The target is a DUF2255 family protein from Actinomycetes.

Target sequence: MPMAAWNEEELARIDAADEVTLESERLDGSLRVPVPMWAVSAGGRAYVRAINGRISPWFRGVQSRNQGRVTATGFGTDVAFHDAEPAEQALVDDAYRAKYGHHDHLGMVLTEQARQATLRLTPR

Starting nanobody, numbered sequentially along the chain: EVQLVESGGGLVQAGESLRLSCAASGSLGTISFMGWYRQPPGKQREGVAAISIFGTEYYAESVKGRFAISKANAKNTVYLQMNSLRPEDTAVYYCKVDTEEDRYWGQGTQVTVSS

Predicted structure:
């Protein structure tokens, strides 16, 4: 089946949420412990980053099935995860600066470690 | 082994304040959330307040403006400042710590607010 695209309302919920929660699926389809995330939209797409990089437990958890659930503003959406391409990183950086530019923790998502652990989310 | 130790509960009069603390120890990974739940007599456990790794604070509507959550990252300790206490705040208060992989609960500390 083709991958679904985010609709306008879904992206608005992501943009409105100061933080979302992410739950990755285990191999049996059950959800792991929710983890708080800063999520951004750019170019009609949604992204998250692992502040501790690709070795972080939640990021490794994603890689077992590349499926899970993201909850923004009380609304959960089942998603697939994809590694973002290097070419997307400048756009994603700009989105984080625009959304979180006044937050003390912005620097945590703008490291090379975090860039290498950037995931694009698609609704399922 | 992970342990959560709550302290600061007790008996107080309506309108007074209490400060709860919860220290987490043991082999913790990255802490995602720290927070407080409560179980009033004869009722289900309910969320009170939480703070994320990013410093975002969450509050139940019934405690907004009266309670304040904070944390000391170097001590793996979360605090709940409870001001303007009411008899309906009477409950066992539980510390909860979420890591990226697991959830941990404290043993609970009793808070009793008399009128």

All structures and binding outcomes described here are computed predictions, not measurements.

## Round 1: D102E

The first swap, D102E, lengthens an acidic side chain in the binder's CDR3, where Asp102 only grazes target Val33. The variant scores above the starting design and becomes the parent, the design on which further swaps are made. Glu102 also just grazes Val33, so the contacts do not explain the gain.

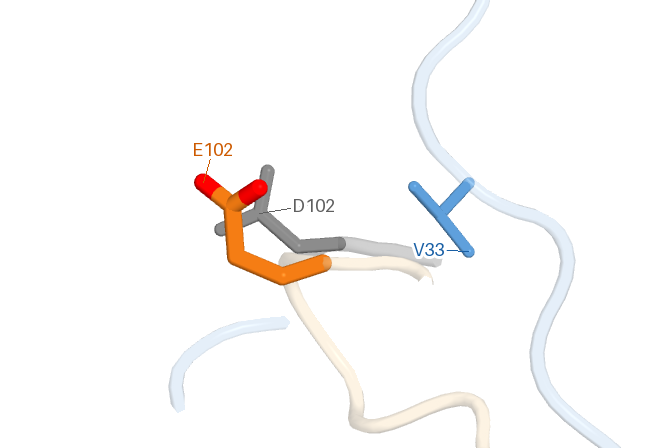
D102E beside target Val33, with the old side chain in gray, the new one in orange and the target in blue. Each close-up shows one of several predicted models, with close polar atoms joined by dashes; the discussion ignores those that don't recur across predictions.

## Round 2: S52A

In CDR2, binder Ser52 hydrogen-bonds to target Glu19 and rests against target Pro36. S52A removes its hydroxyl. Predicted affinity falls sharply, and the parent stays. The variant has no reliable binding pose, which suggests that the bond from this hydroxyl to the Glu19 carboxylate helps anchor the loop.

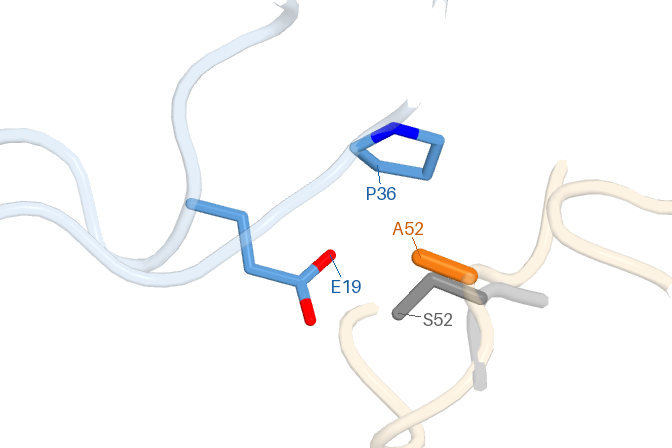
S52A with target Glu19 and Pro36.

## Round 3: S32R

S32R puts a long, positive side chain in CDR1, where binder Ser32 sits against target Pro36. The variant scores far below the parent and is set aside. It cannot be placed on the target with confidence. A likely reason is that arginine needs more room than this close approach allows.

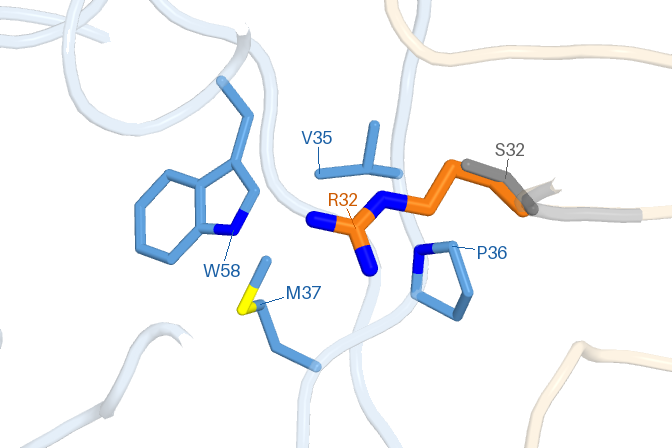
S32R laid onto the parent's pose, with target Val35, Pro36, Met37 and Trp58.

## Round 4: Y58F

Binder Tyr58, in CDR2, also hydrogen-bonds to target Glu19. Y58F keeps the ring and deletes the hydroxyl. The swap is computed to be strongly unfavorable, so tyrosine stays. No dependable pose emerges, and because only the hydroxyl differs, the loss of its bond to Glu19 is the probable cause.

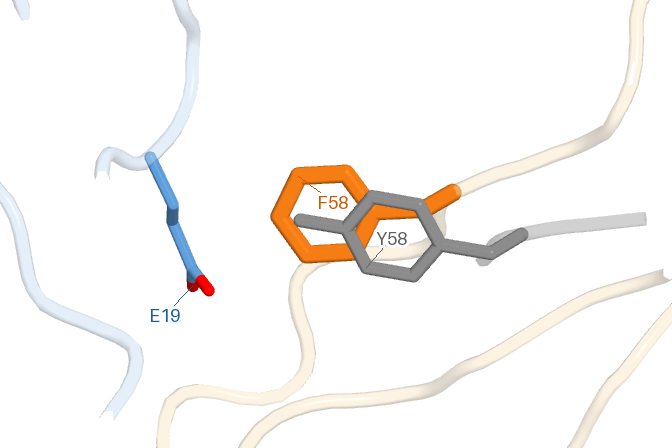
Y58F with target Glu19.

## Round 5: E100M and E101M

E100M and E101M replace neighboring CDR3 glutamates with uncharged methionines. Binder Glu100 lies against target Val35, Pro57 and Trp58 and hydrogen-bonds to the backbone of that tryptophan, while binder Glu101 leans on Pro57. The pair scores far below the parent and is dropped.

The variant's pose is uncertain. Methionine can offer packing but is a poor substitute for a carboxylate as a hydrogen-bond acceptor, which may matter at position 100. The round cannot apportion the loss between the swaps.

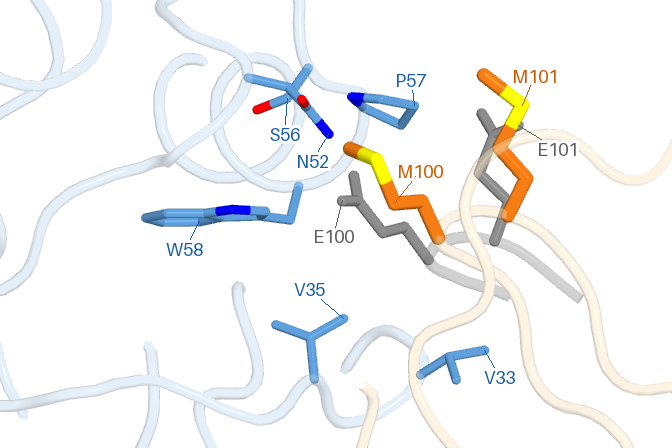
E100M and E101M laid onto the parent's pose, with target residues including Val35, Pro57 and Trp58.

## Round 6: Y58M

Y58M exchanges binder Tyr58, a hydrogen-bond partner of target Glu19, for a flexible, nonpolar side chain. Predicted affinity falls steeply, and the parent is kept. No trustworthy complex is modelled. Like phenylalanine, methionine has no hydroxyl to offer Glu19, so hydrophobic bulk alone seems insufficient here.

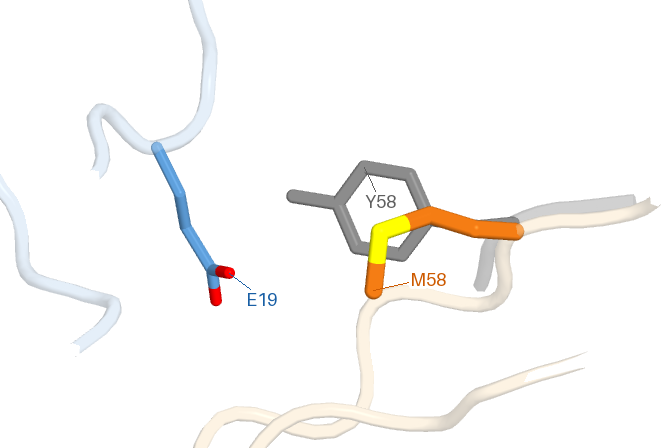
Y58M beside target Glu19.

## Round 7: T30S and T99D

T30S removes a methyl group from binder Thr30, which hydrogen-bonds from CDR1 to target Asn52. T99D adds a negative charge in CDR3, where Thr99 brushes target Val33. The variant scores below the parent, and both threonines stay.

Ser30 holds no consistent contact with the target, while Asp99 still brushes Val33. Threonine's branch may orient its hydroxyl toward Asn52 better than serine can, although the added charge could also contribute to the loss.

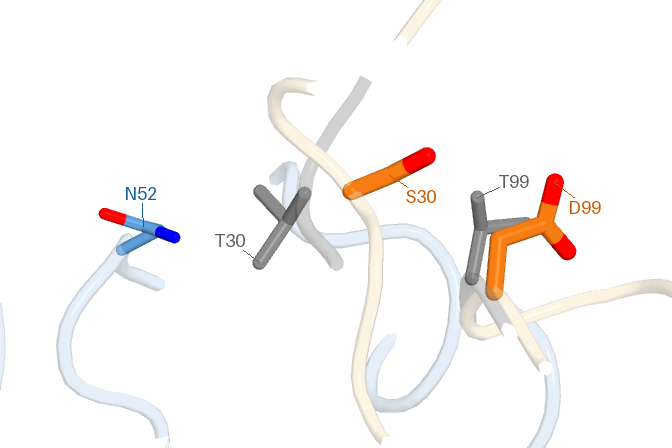
The T30S and T99D variant, with target Asn52.

## Round 8: E100D

E100D keeps the charge of binder Glu100 but shortens the side chain that reaches target Val35, Pro57 and the Trp58 backbone. The change is computed to be highly unfavorable and is not kept. With no convincing pose, new contacts cannot be assigned. Charge alone appears inadequate: read alongside Round 5, the result suggests that this position needs both a hydrogen-bond acceptor and the length to deliver it.

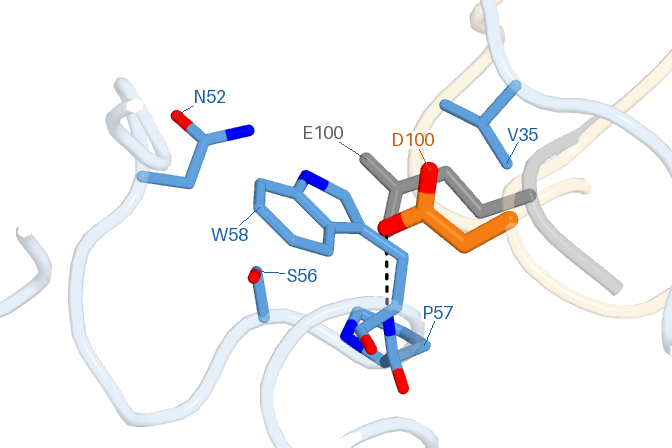
E100D with target Val35, Asn52, Ser56, Pro57 and Trp58.

## Round 9: T30P and Y58W

T30P replaces binder Thr30, which bonds to target Asn52, and Y58W replaces binder Tyr58, which bonds to target Glu19. Together they score far below the parent, and neither is carried forward.

The binding pose is unresolved. Proline lacks a hydroxyl and restricts the backbone, while tryptophan holds its hydrogen-bond donor in a different place from tyrosine. Either could be responsible, though the result agrees with the earlier swaps of Tyr58.

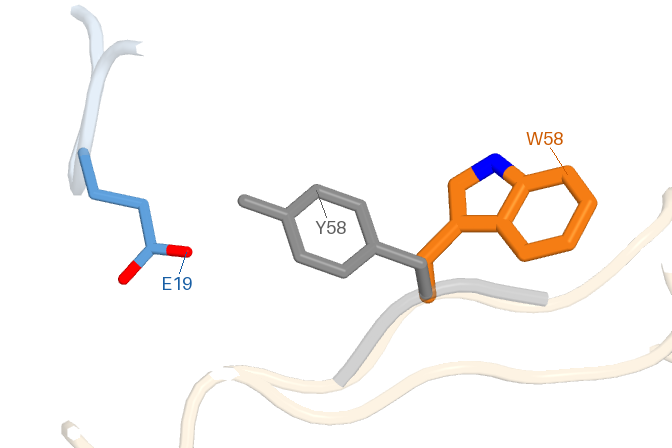
Y58W laid onto the parent's pose, with target Glu19.

## Round 10: S52W and E101D

S52W puts a large ring where binder Ser52 meets target Glu19 and Pro36, and E101D shortens the binder glutamate resting on target Pro57. Predicted affinity falls a long way, leaving the parent unchanged. The variant finds no reliable position on the target. Crowding by tryptophan is plausible, but the effect of Asp101 cannot be separated from it.

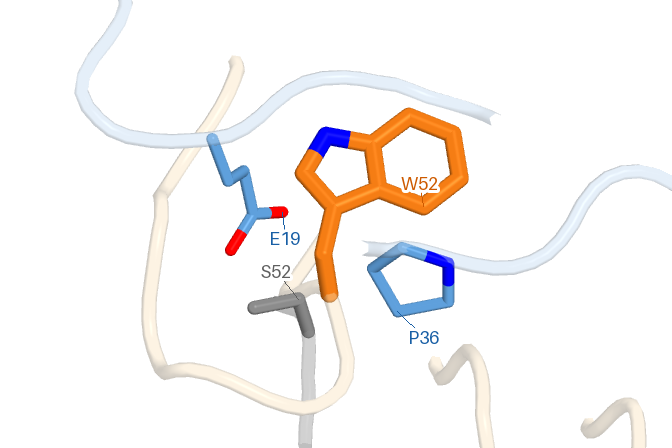
S52W laid onto the parent's pose, with target Glu19 and Pro36.

## Round 11: S52H

S52H changes only binder Ser52, placing a polar ring next to target Glu19 and Pro36. The variant scores far below the parent and is discarded. Its pose is again uncertain. Histidine can donate a hydrogen bond, but probably not with serine's geometry. The alanine, tryptophan and histidine results all fit a site that needs a hydroxyl on a small side chain.

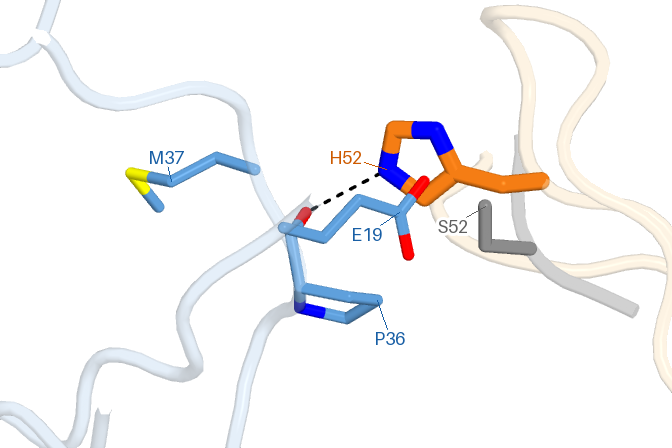
S52H with target Glu19, Pro36 and Met37.

## Round 12: G55D

G55D adds an acidic side chain at binder Gly55, a CDR2 residue with no lasting target contact. Predicted affinity rises, and this variant becomes the parent. Asp55 hydrogen-bonds to target His105. A carboxylate is a good acceptor for a histidine ring NH, and the gain likely comes from adding this bond at a previously unused position.

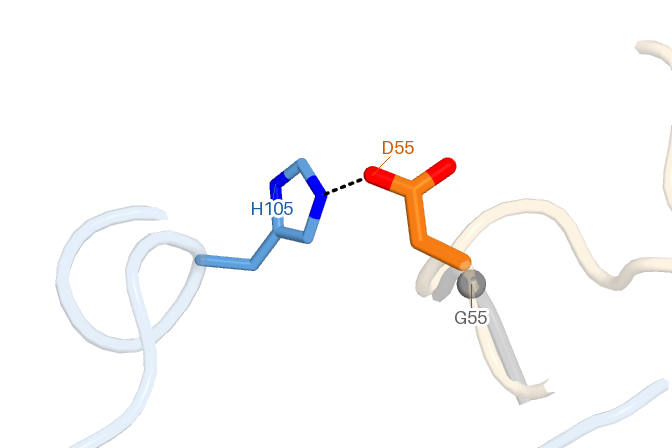
G55D with target His105.

## Round 13: F54I

In the current parent, Phe54 of CDR2 nestles against target Pro36, Met37, Trp38 and Ile51. F54I substitutes a smaller, branched hydrophobic side chain. The swap is computed to be strongly unfavorable, and phenylalanine stays. No well-defined pose results. Isoleucine probably lacks the reach and flat face that let the ring cover this nonpolar patch.

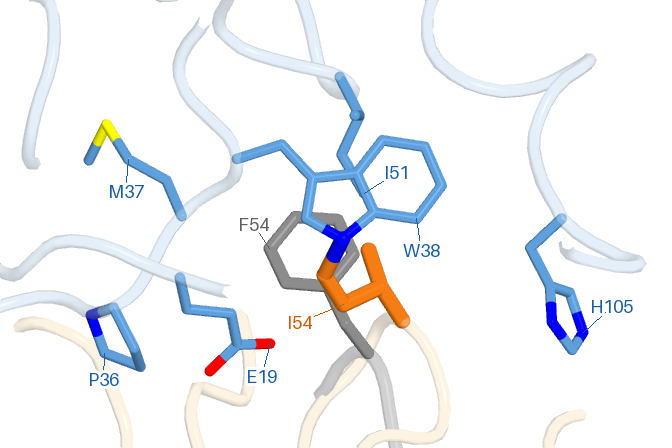
F54I with target residues including Pro36, Met37, Trp38 and Ile51.

## Round 14: I53S

Binder Ile53, also in CDR2, makes only glancing contact with target Pro36, Ile51 and His105. I53S makes it small and polar. Predicted affinity falls sharply, so the parent stands. The variant cannot be positioned reliably, and the light contacts of Ile53 do not explain so large a loss. It may help shape the loop that presents binder Ser52 and Phe54.

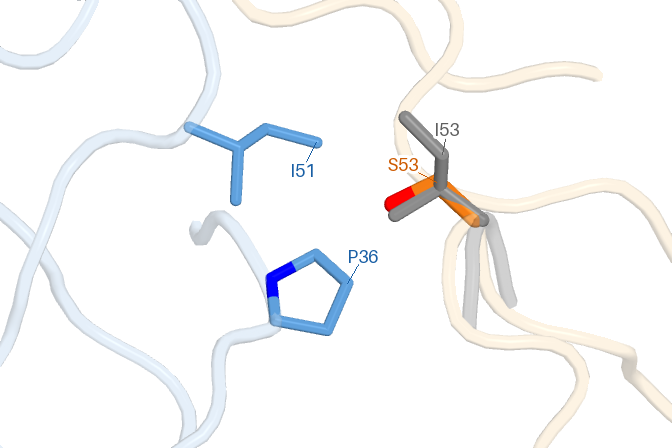
I53S with target Pro36 and Ile51.

## Round 15: F33K and D98T

F33K replaces the CDR1 ring that lies against target Thr21 and Pro36. D98T removes a charge from CDR3, where Asp98 has no regular target contact. The pair scores above the parent, and both swaps are carried forward.

Lys33 makes no persistent contact with the target, and Thr98 lightly touches target Val33 and Pro34. Elsewhere, binder Glu100 gains a hydrogen bond to target Asn52, while binder Phe54 loses its packing against Pro36. The binder may settle a little differently on the surface, but neither swap can be credited alone.

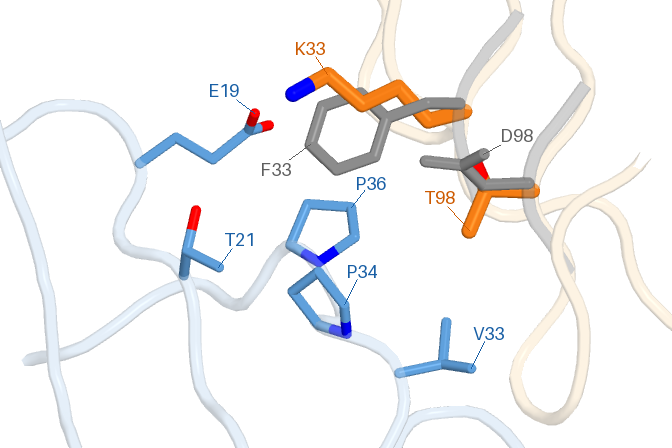
F33K and D98T with target Glu19, Thr21, Val33, Pro34 and Pro36.

## Round 16: R103L

Binder Arg103, in CDR3, rests on target Val33, and R103L trades it for a shorter, uncharged side chain. The variant scores about level with the parent, which is retained. Leu103 packs against the same valine, suggesting that this contact depends on the side chain's hydrocarbon portion more than its charge.

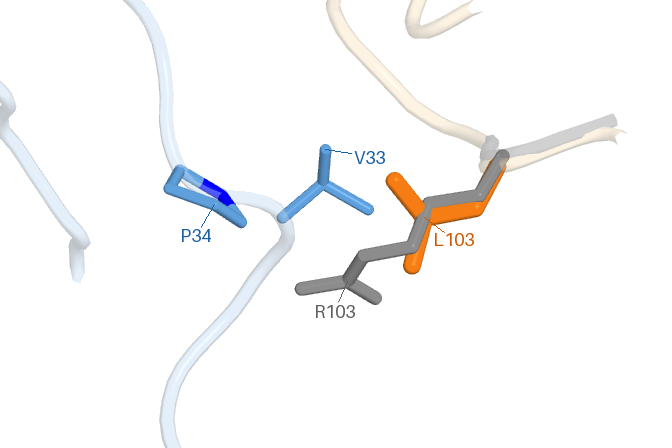
R103L with target Val33 and Pro34.

## The resulting design

The best design is the parent from Round 15, carrying F33K, G55D, D98T and D102E. It scores far above the starting nanobody, and its interface is predicted with confidence.

Final sequence: EVQLVESGGGLVQAGESLRLSCAASGSLGTISKMGWYRQPPGKQREGVAAISIFDTEYYAESVKGRFAISKANAKNTVYLQMNSLRPEDTAVYYCKVTTEEERYWGQGTQVTVSS

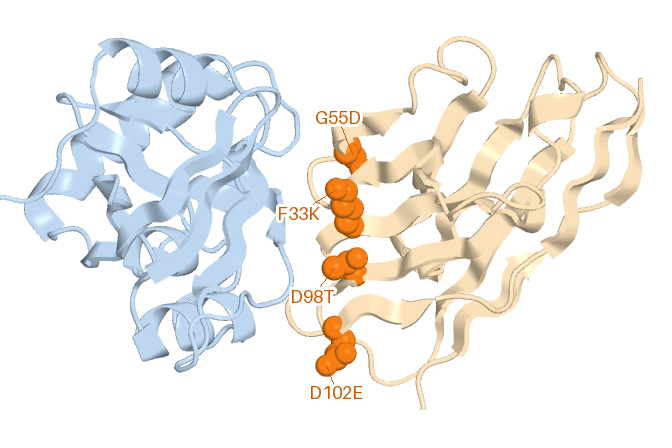
The whole final complex, with the target in pale blue, the binder in pale orange and the side chains that differ from the start as orange spheres.

The predictions favor an interface built around CDR2. Binder Ser52, Thr56 and Tyr58 present hydroxyls to target Glu19, with Thr56, which is never varied, also bonding to target Asp18. Binder position 54 favors a phenyl ring against target Met37, Trp38, Ile51 and Met108. Beside it, hydrophobic Ile53 also meets Met108, and an aspartate at 55 reaches target His105.

In CDR3, the predictions favor a full-length glutamate at 100, bonding to target Asn52 and the Trp58 backbone, with binder Glu101 alongside on target Pro57. In CDR1, they favor a small residue at 32 against target Pro36 and, less certainly, threonine at 30 for target Asn52. There is more freedom at binder positions 102 and 103, and at 33 and 98 when changed together.

The changes to avoid, on these predictions, are removing hydroxyls that face target Glu19, adding bulk at binder positions 32 or 52, and shrinking binder Ile53, Phe54 or Glu100. At several of these sites, even a chemically conservative swap carries a large computed cost.